# Side-chain recognition between a minibinder and a conserved domain protein from delta proteobacterium NaphS2

Target sequence, possibly a single domain of the protein: MKDAYQALREHLDCLPAGFPATESGVEIRILKRLFTPEEATLAVHLRPKLEQVGIIAERAGMTEQEMSPLLQEMTRKGLIFSIETEQRPPVYMASQFVVGIWEYHVNDLDEEFVKDMQEYCQYWKGGF

Starting minibinder, 63 residues: GLSPEVQRHKYILRLIRDTRERRAKEGHKSFSEEDKKELKAEVRKLFKDDPTMQDFYDFLIEQ

Backbone model:
């Protein structure tokens, strides 16, 4: 059984910008910094299209009541993209690592995150 | 505080964000070619001896 972070890595890698694996596993370390295990398990059920919670919940085998607060928190953390208006139910979409998750965290950068990201970029020549 | 490395990343990310916001206020979805040139020049100042980071931020700017 593939763990949640390996599945998440593959999910992000299927998006246009990609997120390839490395020999060192630095990409998994980055994901563990950003996602809880529960969030990583949930994130693979989002698509690169805007969807209401009911569709995502059905795909994940979860109730809307279980899923809604997790999606709201992941949106707040910058892990997924949402559109929320007073007039419509919120919709959610998978967010790429670049452009998306990395830029959203500009105010949360620290030494370890930057070190890991710089290491990751050295493994990923030509993938940007 | 923060190390010079972290500060360089924060500076360029804020500059990209601010440029994107200005363009959006003008009704555009992407950077103009002039904006791209200016941002990439700043990347080269900040990451002078780091072609990997230059390539990374060039990719980000082109999105």

The site on this conserved domain protein combines helices and loops. Target residues V98, V99, W102, V106, L109, V114, M117 and C121 offer a largely nonpolar surface, accompanied by the acidic E103 and E111 and the polar N107, Q118 and Q122. In the starting design, binder helix 1 presents V6, H9, K10 and L13 to the stretch from W102 to Q118. Helix 3 adds T52, M53, F56, F59 and L60, around target V98 and C121.

All structures and binding effects here are computed predictions, with no experimental measurements behind them. Each variant is made from, and compared with, the baseline, meaning the best design so far.

## K10D and R17F

Together, these helix 1 substitutions have a negative predicted effect. Binder K10 hydrogen-bonds to the backbone of target V106 and rests against L109, while R17 only grazes V106 and N107. Aspartate is shorter than lysine and cannot donate that bond, which may account for the loss. However, the variant has no reliably modelled binding position, and the two changes cannot be judged separately.

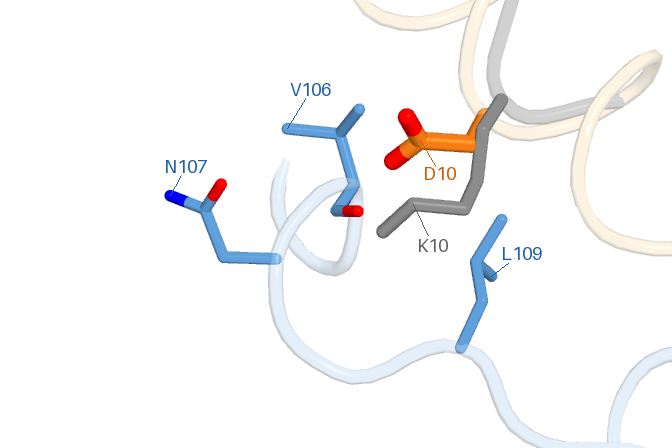
K10D beside target V106, N107 and L109, with the old side chain in gray, the new one in orange and target residues in blue. In every panel, a dashed line is a polar contact in that particular model; a bond that most other predictions lack is treated as absent in the text.

## L60F

The L60F variant underperforms in silico. On binder helix 3, leucine lies against target V98, V99 and E103. Phenylalanine keeps these neighbours and also reaches W102, so the contacts alone do not explain the result. The rigid ring may simply fit this space less comfortably.

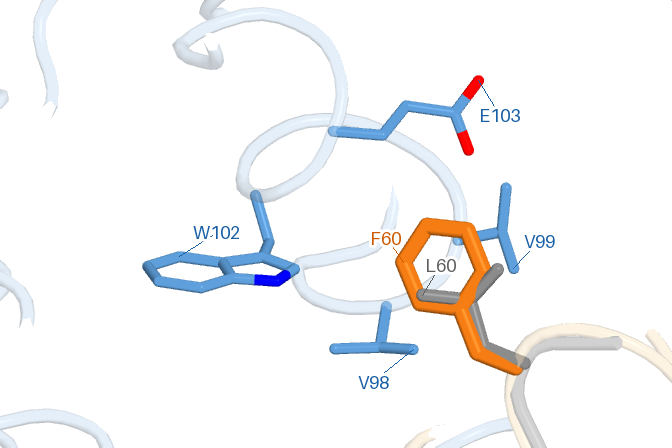
L60F among target V98, V99, W102 and E103.

## Y57L

With Y57L, the binder is predicted to bind more weakly. This helix 3 tyrosine makes only glancing contact with target W102, and the leucine variant cannot be placed with confidence. The ring or its hydroxyl may matter more than so light a contact suggests.

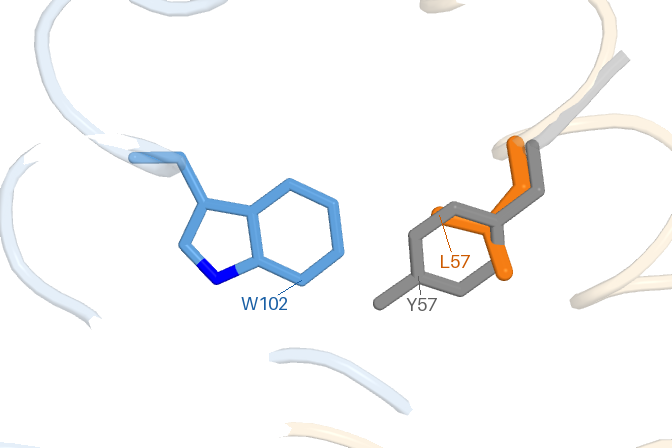
Y57L next to target W102.

## V6R

The predicted effect of V6R is strongly negative. Binder V6, early in helix 1, nestles among target L109, E111 and V114. Arginine could in principle pair with E111, but no dependable arrangement emerges. A long, charged side chain probably suits the nonpolar L109 and V114 poorly.

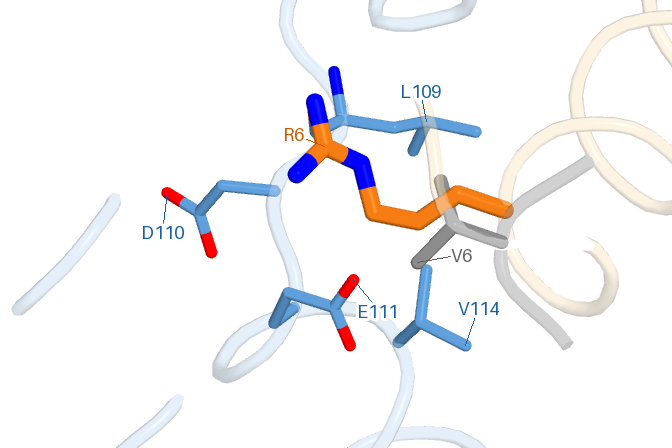
V6R with target L109, D110, E111 and V114.

## V6T

Threonine at position 6 underperforms the baseline in silico. It nearly matches valine in shape, but brings a hydroxyl in place of a methyl to the position facing target L109, E111 and V114. Its own contacts are uncertain. The likely lesson is that shape is insufficient here, since burying a hydroxyl without a partner costs energy.

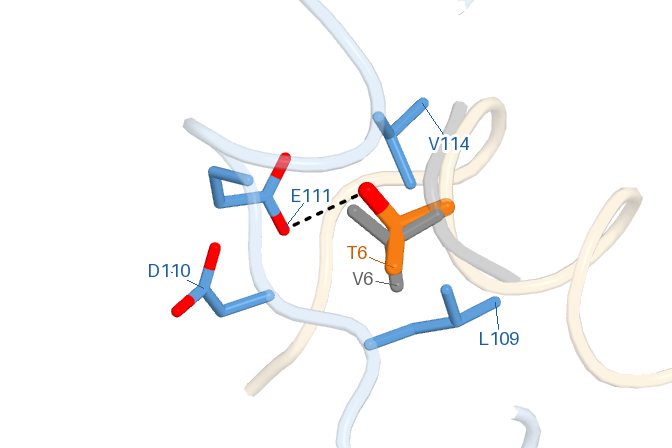
V6T alongside target L109, D110, E111 and V114.

## V6F and F56I

This double variant is predicted to bind much more weakly. It enlarges binder V6 beside target L109 and V114, and removes the helix 3 ring that contacts target V98, W102, M117 and C121. Crowding at the first position and poorer packing at the second are both plausible, but the modelled complex is unreliable and neither change is tested alone.

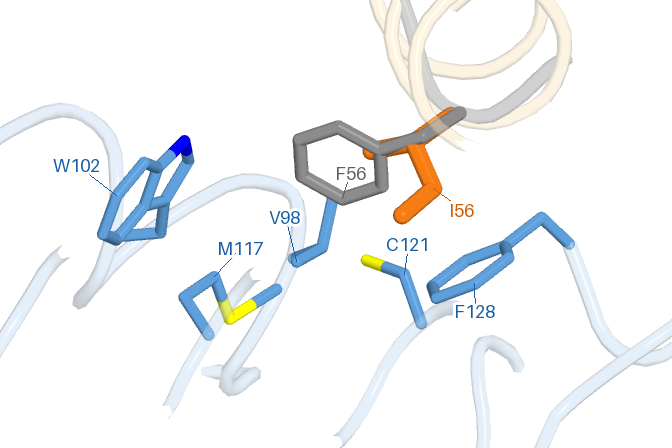
F56I, with the variant superimposed on the baseline's pose, near target V98, W102, M117, C121 and F128.

## K10N

The K10N substitution has a negative predicted effect. Asparagine can donate hydrogen bonds, yet it may be too short to reach the backbone of target V106 while lying along L109, as lysine does. Its placement is unresolved, but an explanation based on reach also fits the earlier variant containing K10D.

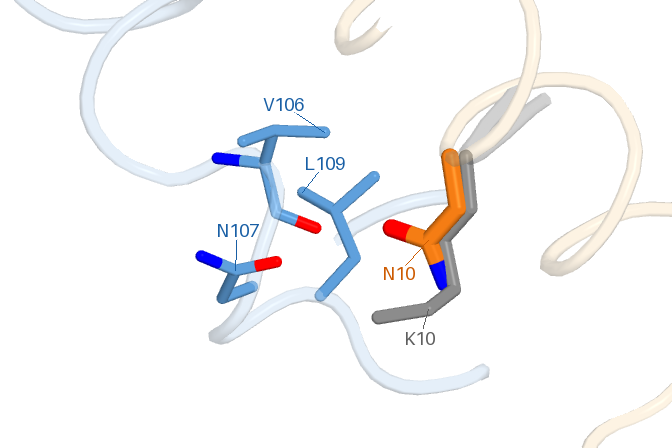
K10N near target V106, N107 and L109.

## E5M and L13Y

Combining E5M and L13Y gives a variant that greatly underperforms in silico. Binder E5 sits near the like-charged target E111, but also touches and hydrogen-bonds to Q118. Binder L13 fits against target W102, E103 and V106. Any relief of repulsion may be outweighed by the missing bond or by tyrosine's bulk, though without a trustworthy structure the cause stays open.

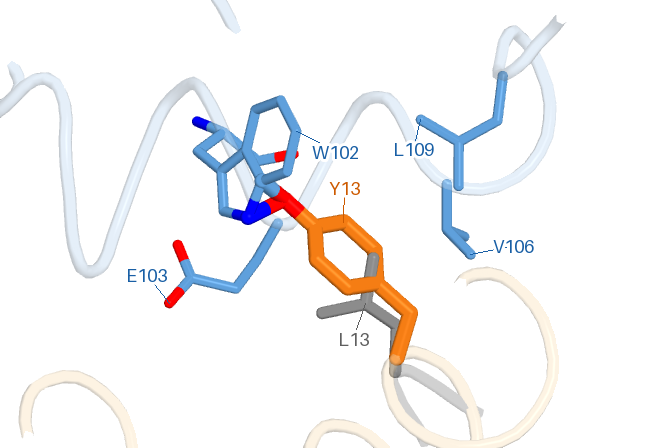
L13Y among target W102, E103, V106 and L109.

## V6T and H9N

The predicted effect of this helix 1 pair is negative. Binder H9 leans on target V114 and Q118 and hydrogen-bonds to the latter, adjoining the patch that V6 covers. Where the replacements settle is unclear. Because V6T is already unfavorable alone, the result says little about H9N.

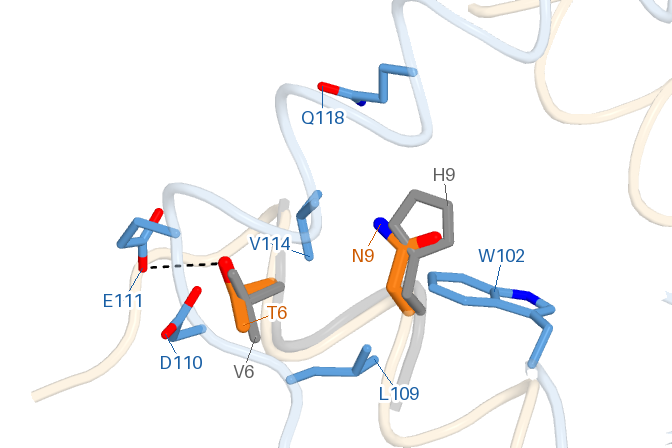
V6T and H9N with target W102, L109, D110, E111, V114 and Q118.

## R14Y

The R14Y variant is predicted to bind more tightly and replaces the starting design as the baseline. Arginine at this helix 1 position merely brushes target V106 and N107, whereas tyrosine packs against V106 and hydrogen-bonds to N107. A ring bearing a hydroxyl seems well matched to a loop with adjacent nonpolar and polar residues. Elsewhere, binder Y57 gains a hydrogen bond to target W102.

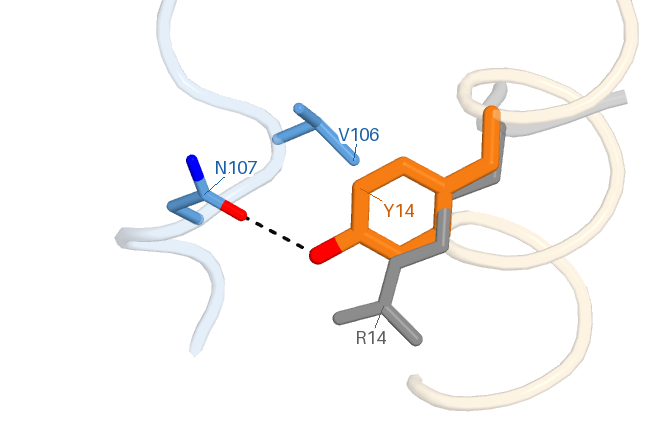
R14Y beside target V106 and N107.

## L60H and Q63H

Histidines at positions 60 and 63 underperform in silico. Binder H60 retains leucine's contacts with target V98 and V99 but loses E103. In the terminal loop, H63 gives up glutamine's contact with V99 and finds no lasting partner. Binder F59 now touches V99, apparently without making up for the thinner packing, and the cost cannot be assigned to either histidine alone.

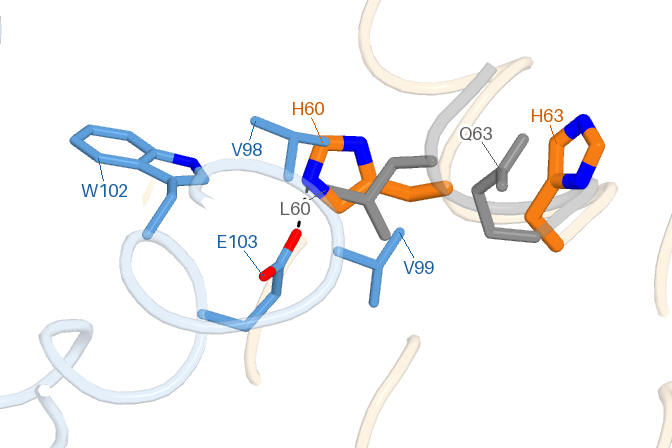
L60H and Q63H near target V98, V99, W102 and E103.

## F56L and F59Y

These helix 3 substitutions together outperform the baseline in silico, and both are carried forward. Binder L56 keeps phenylalanine's contacts with target V98, M117, C121 and F128, while losing W102. Binder Y59 keeps A17, V98 and F128 and adds V99. The pair may cover this nonpolar surface more comfortably. Neither can be credited separately, but an aromatic ring at position 56 appears dispensable in this setting.

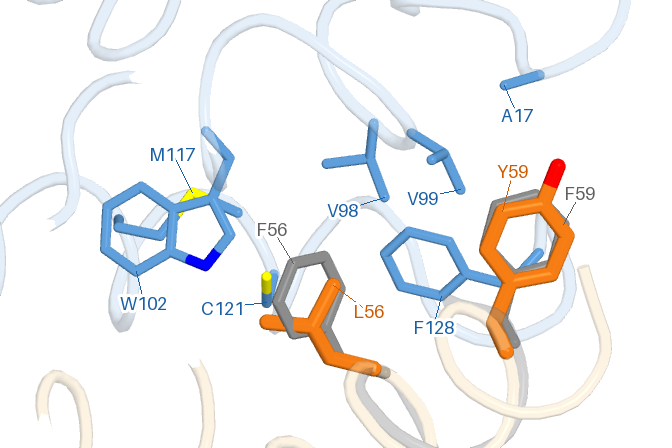
F56L and F59Y with target A17, V98, V99, W102, M117, C121 and F128.

## D55N

The predicted effect of D55N is positive, and it joins the baseline. Aspartate at this helix 3 position has no persistent target contact, and asparagine only skims K125, so direct contact explains little. Elsewhere, binder R20 forms a salt bridge with target E103, binder L56 and Y59 both reach target W124, and L56 leaves F128. The benefit may therefore be indirect, arising from how the helices sit.

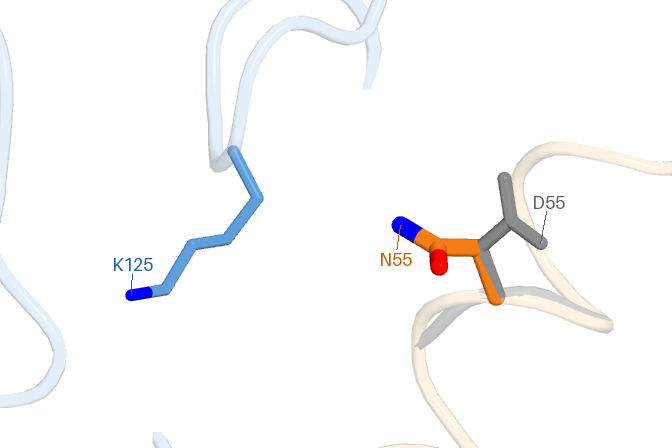
D55N next to target K125.

## Y59K

With Y59K, the design is predicted to bind more weakly. Tyrosine spreads across target A17, V98, V99 and W124, whereas lysine holds no stable contact, probably because a flexible, charged chain is a poor cover for this nonpolar patch. The salt bridge from binder R20 and the contact between binder L56 and target W124 also disappear. Binder T52 gains target K125, and binder S3 trades packing for a backbone hydrogen bond with E111, evidently without compensating.

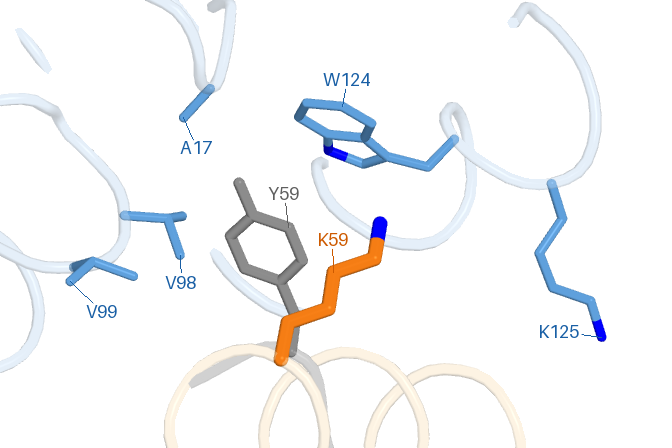
Y59K among target A17, V98, V99, W124 and K125.

## L60M

The predicted effect of L60M is roughly neutral, so the baseline keeps leucine. Methionine preserves the contacts with target V98, V99 and E103 and extends to W102. Phenylalanine also reaches W102 without benefit, which suggests that this extra contact is worth little. Methionine's flexibility may be why it is tolerated.

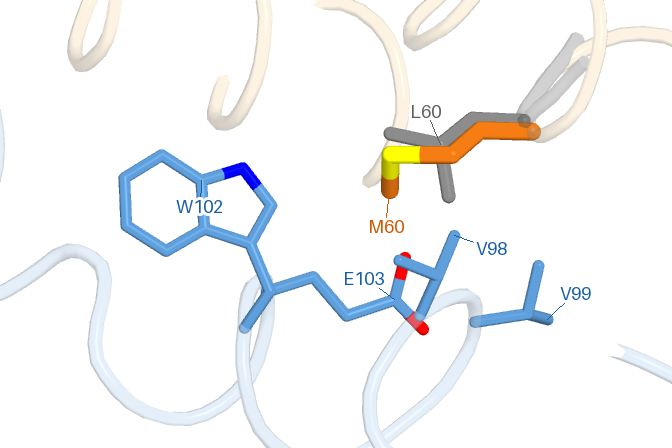
L60M with target V98, V99, W102 and E103.

## R20N

The R20N variant underperforms in silico by a wide margin. Arginine reaches from binder helix 1 to form the salt bridge with target E103, while the shorter, neutral asparagine has no regular partner on the target. Binder L60 loses its contact with E103 as well. The charge pair thus appears important in this baseline, perhaps also holding E103 where helix 3 can meet it.

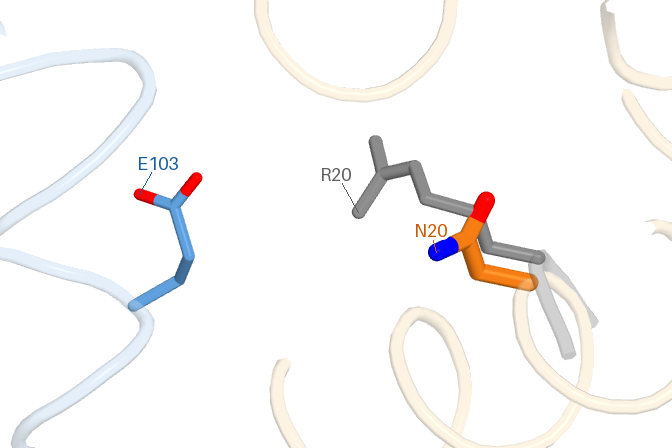
R20N beside target E103.

## V6Y

Tyrosine at position 6 has a strongly negative predicted effect. It still touches target L109, D110 and E111, but loses valine's contact with V114. Nearby, binder K10 stops packing against target V106 and L109. Binder S3 switches from packing to a backbone hydrogen bond with E111, and binder L56 regains F128. The large ring seems to prop helix 1 away from the surface, consistent with the results for the variants containing V6R and V6F.

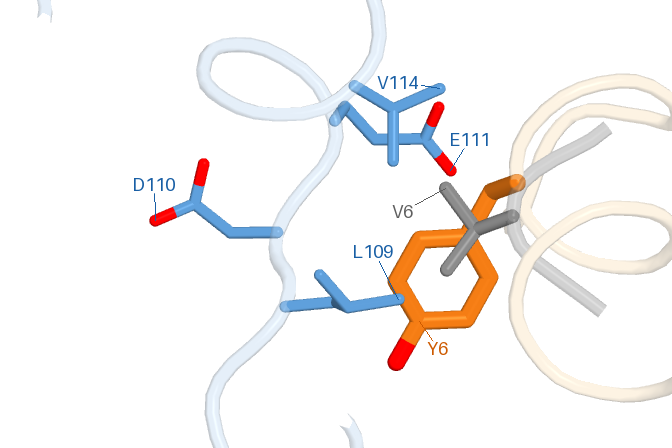
V6Y near target L109, D110, E111 and V114.

## The resulting design

The best design overall carries R14Y, D55N, F56L and F59Y. It is predicted to bind much more tightly than the starting design, and its interface is modelled with confidence.

Final sequence: GLSPEVQRHKYILYLIRDTRERRAKEGHKSFSEEDKKELKAEVRKLFKDDPTMQNLYDYLIEQ

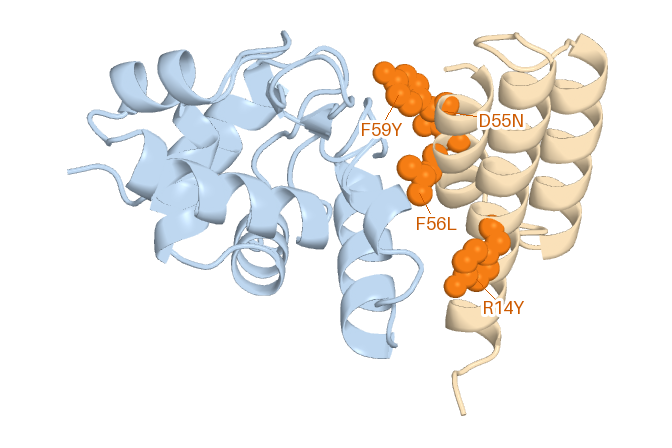
The whole final complex, with the target in pale blue, the binder in pale orange and the side chains of R14Y, D55N, F56L and F59Y as orange spheres.

## What the target wants from a binder

On binder helix 1, the predictions favor a small, nonpolar valine at position 6 against target L109 and V114. They also favor side chains with the reach to meet specific polar partners: lysine at 10 for the backbone of target V106, tyrosine at 14 for V106 and N107, and arginine at 20 for E103. Binder H9 and L13 complete this face, although their individual contributions are not isolated.

On helix 3, the predictions favor largely nonpolar cover for target V98, V99, M117, C121 and W124. This comes from leucine at 56 together with tyrosine at 59, and from leucine or methionine at 60. Tyrosine is preferred to leucine at 57, beside target W102, and neutral asparagine to aspartate at 55.

The changes to avoid are bulk or polarity at position 6, shortening at 10, loss of the long, positive side chain at 20, lysine at 59 and phenylalanine at 60. Touching more of the target is not enough by itself, and the predictions favor side chains whose size and polarity match the surface they face.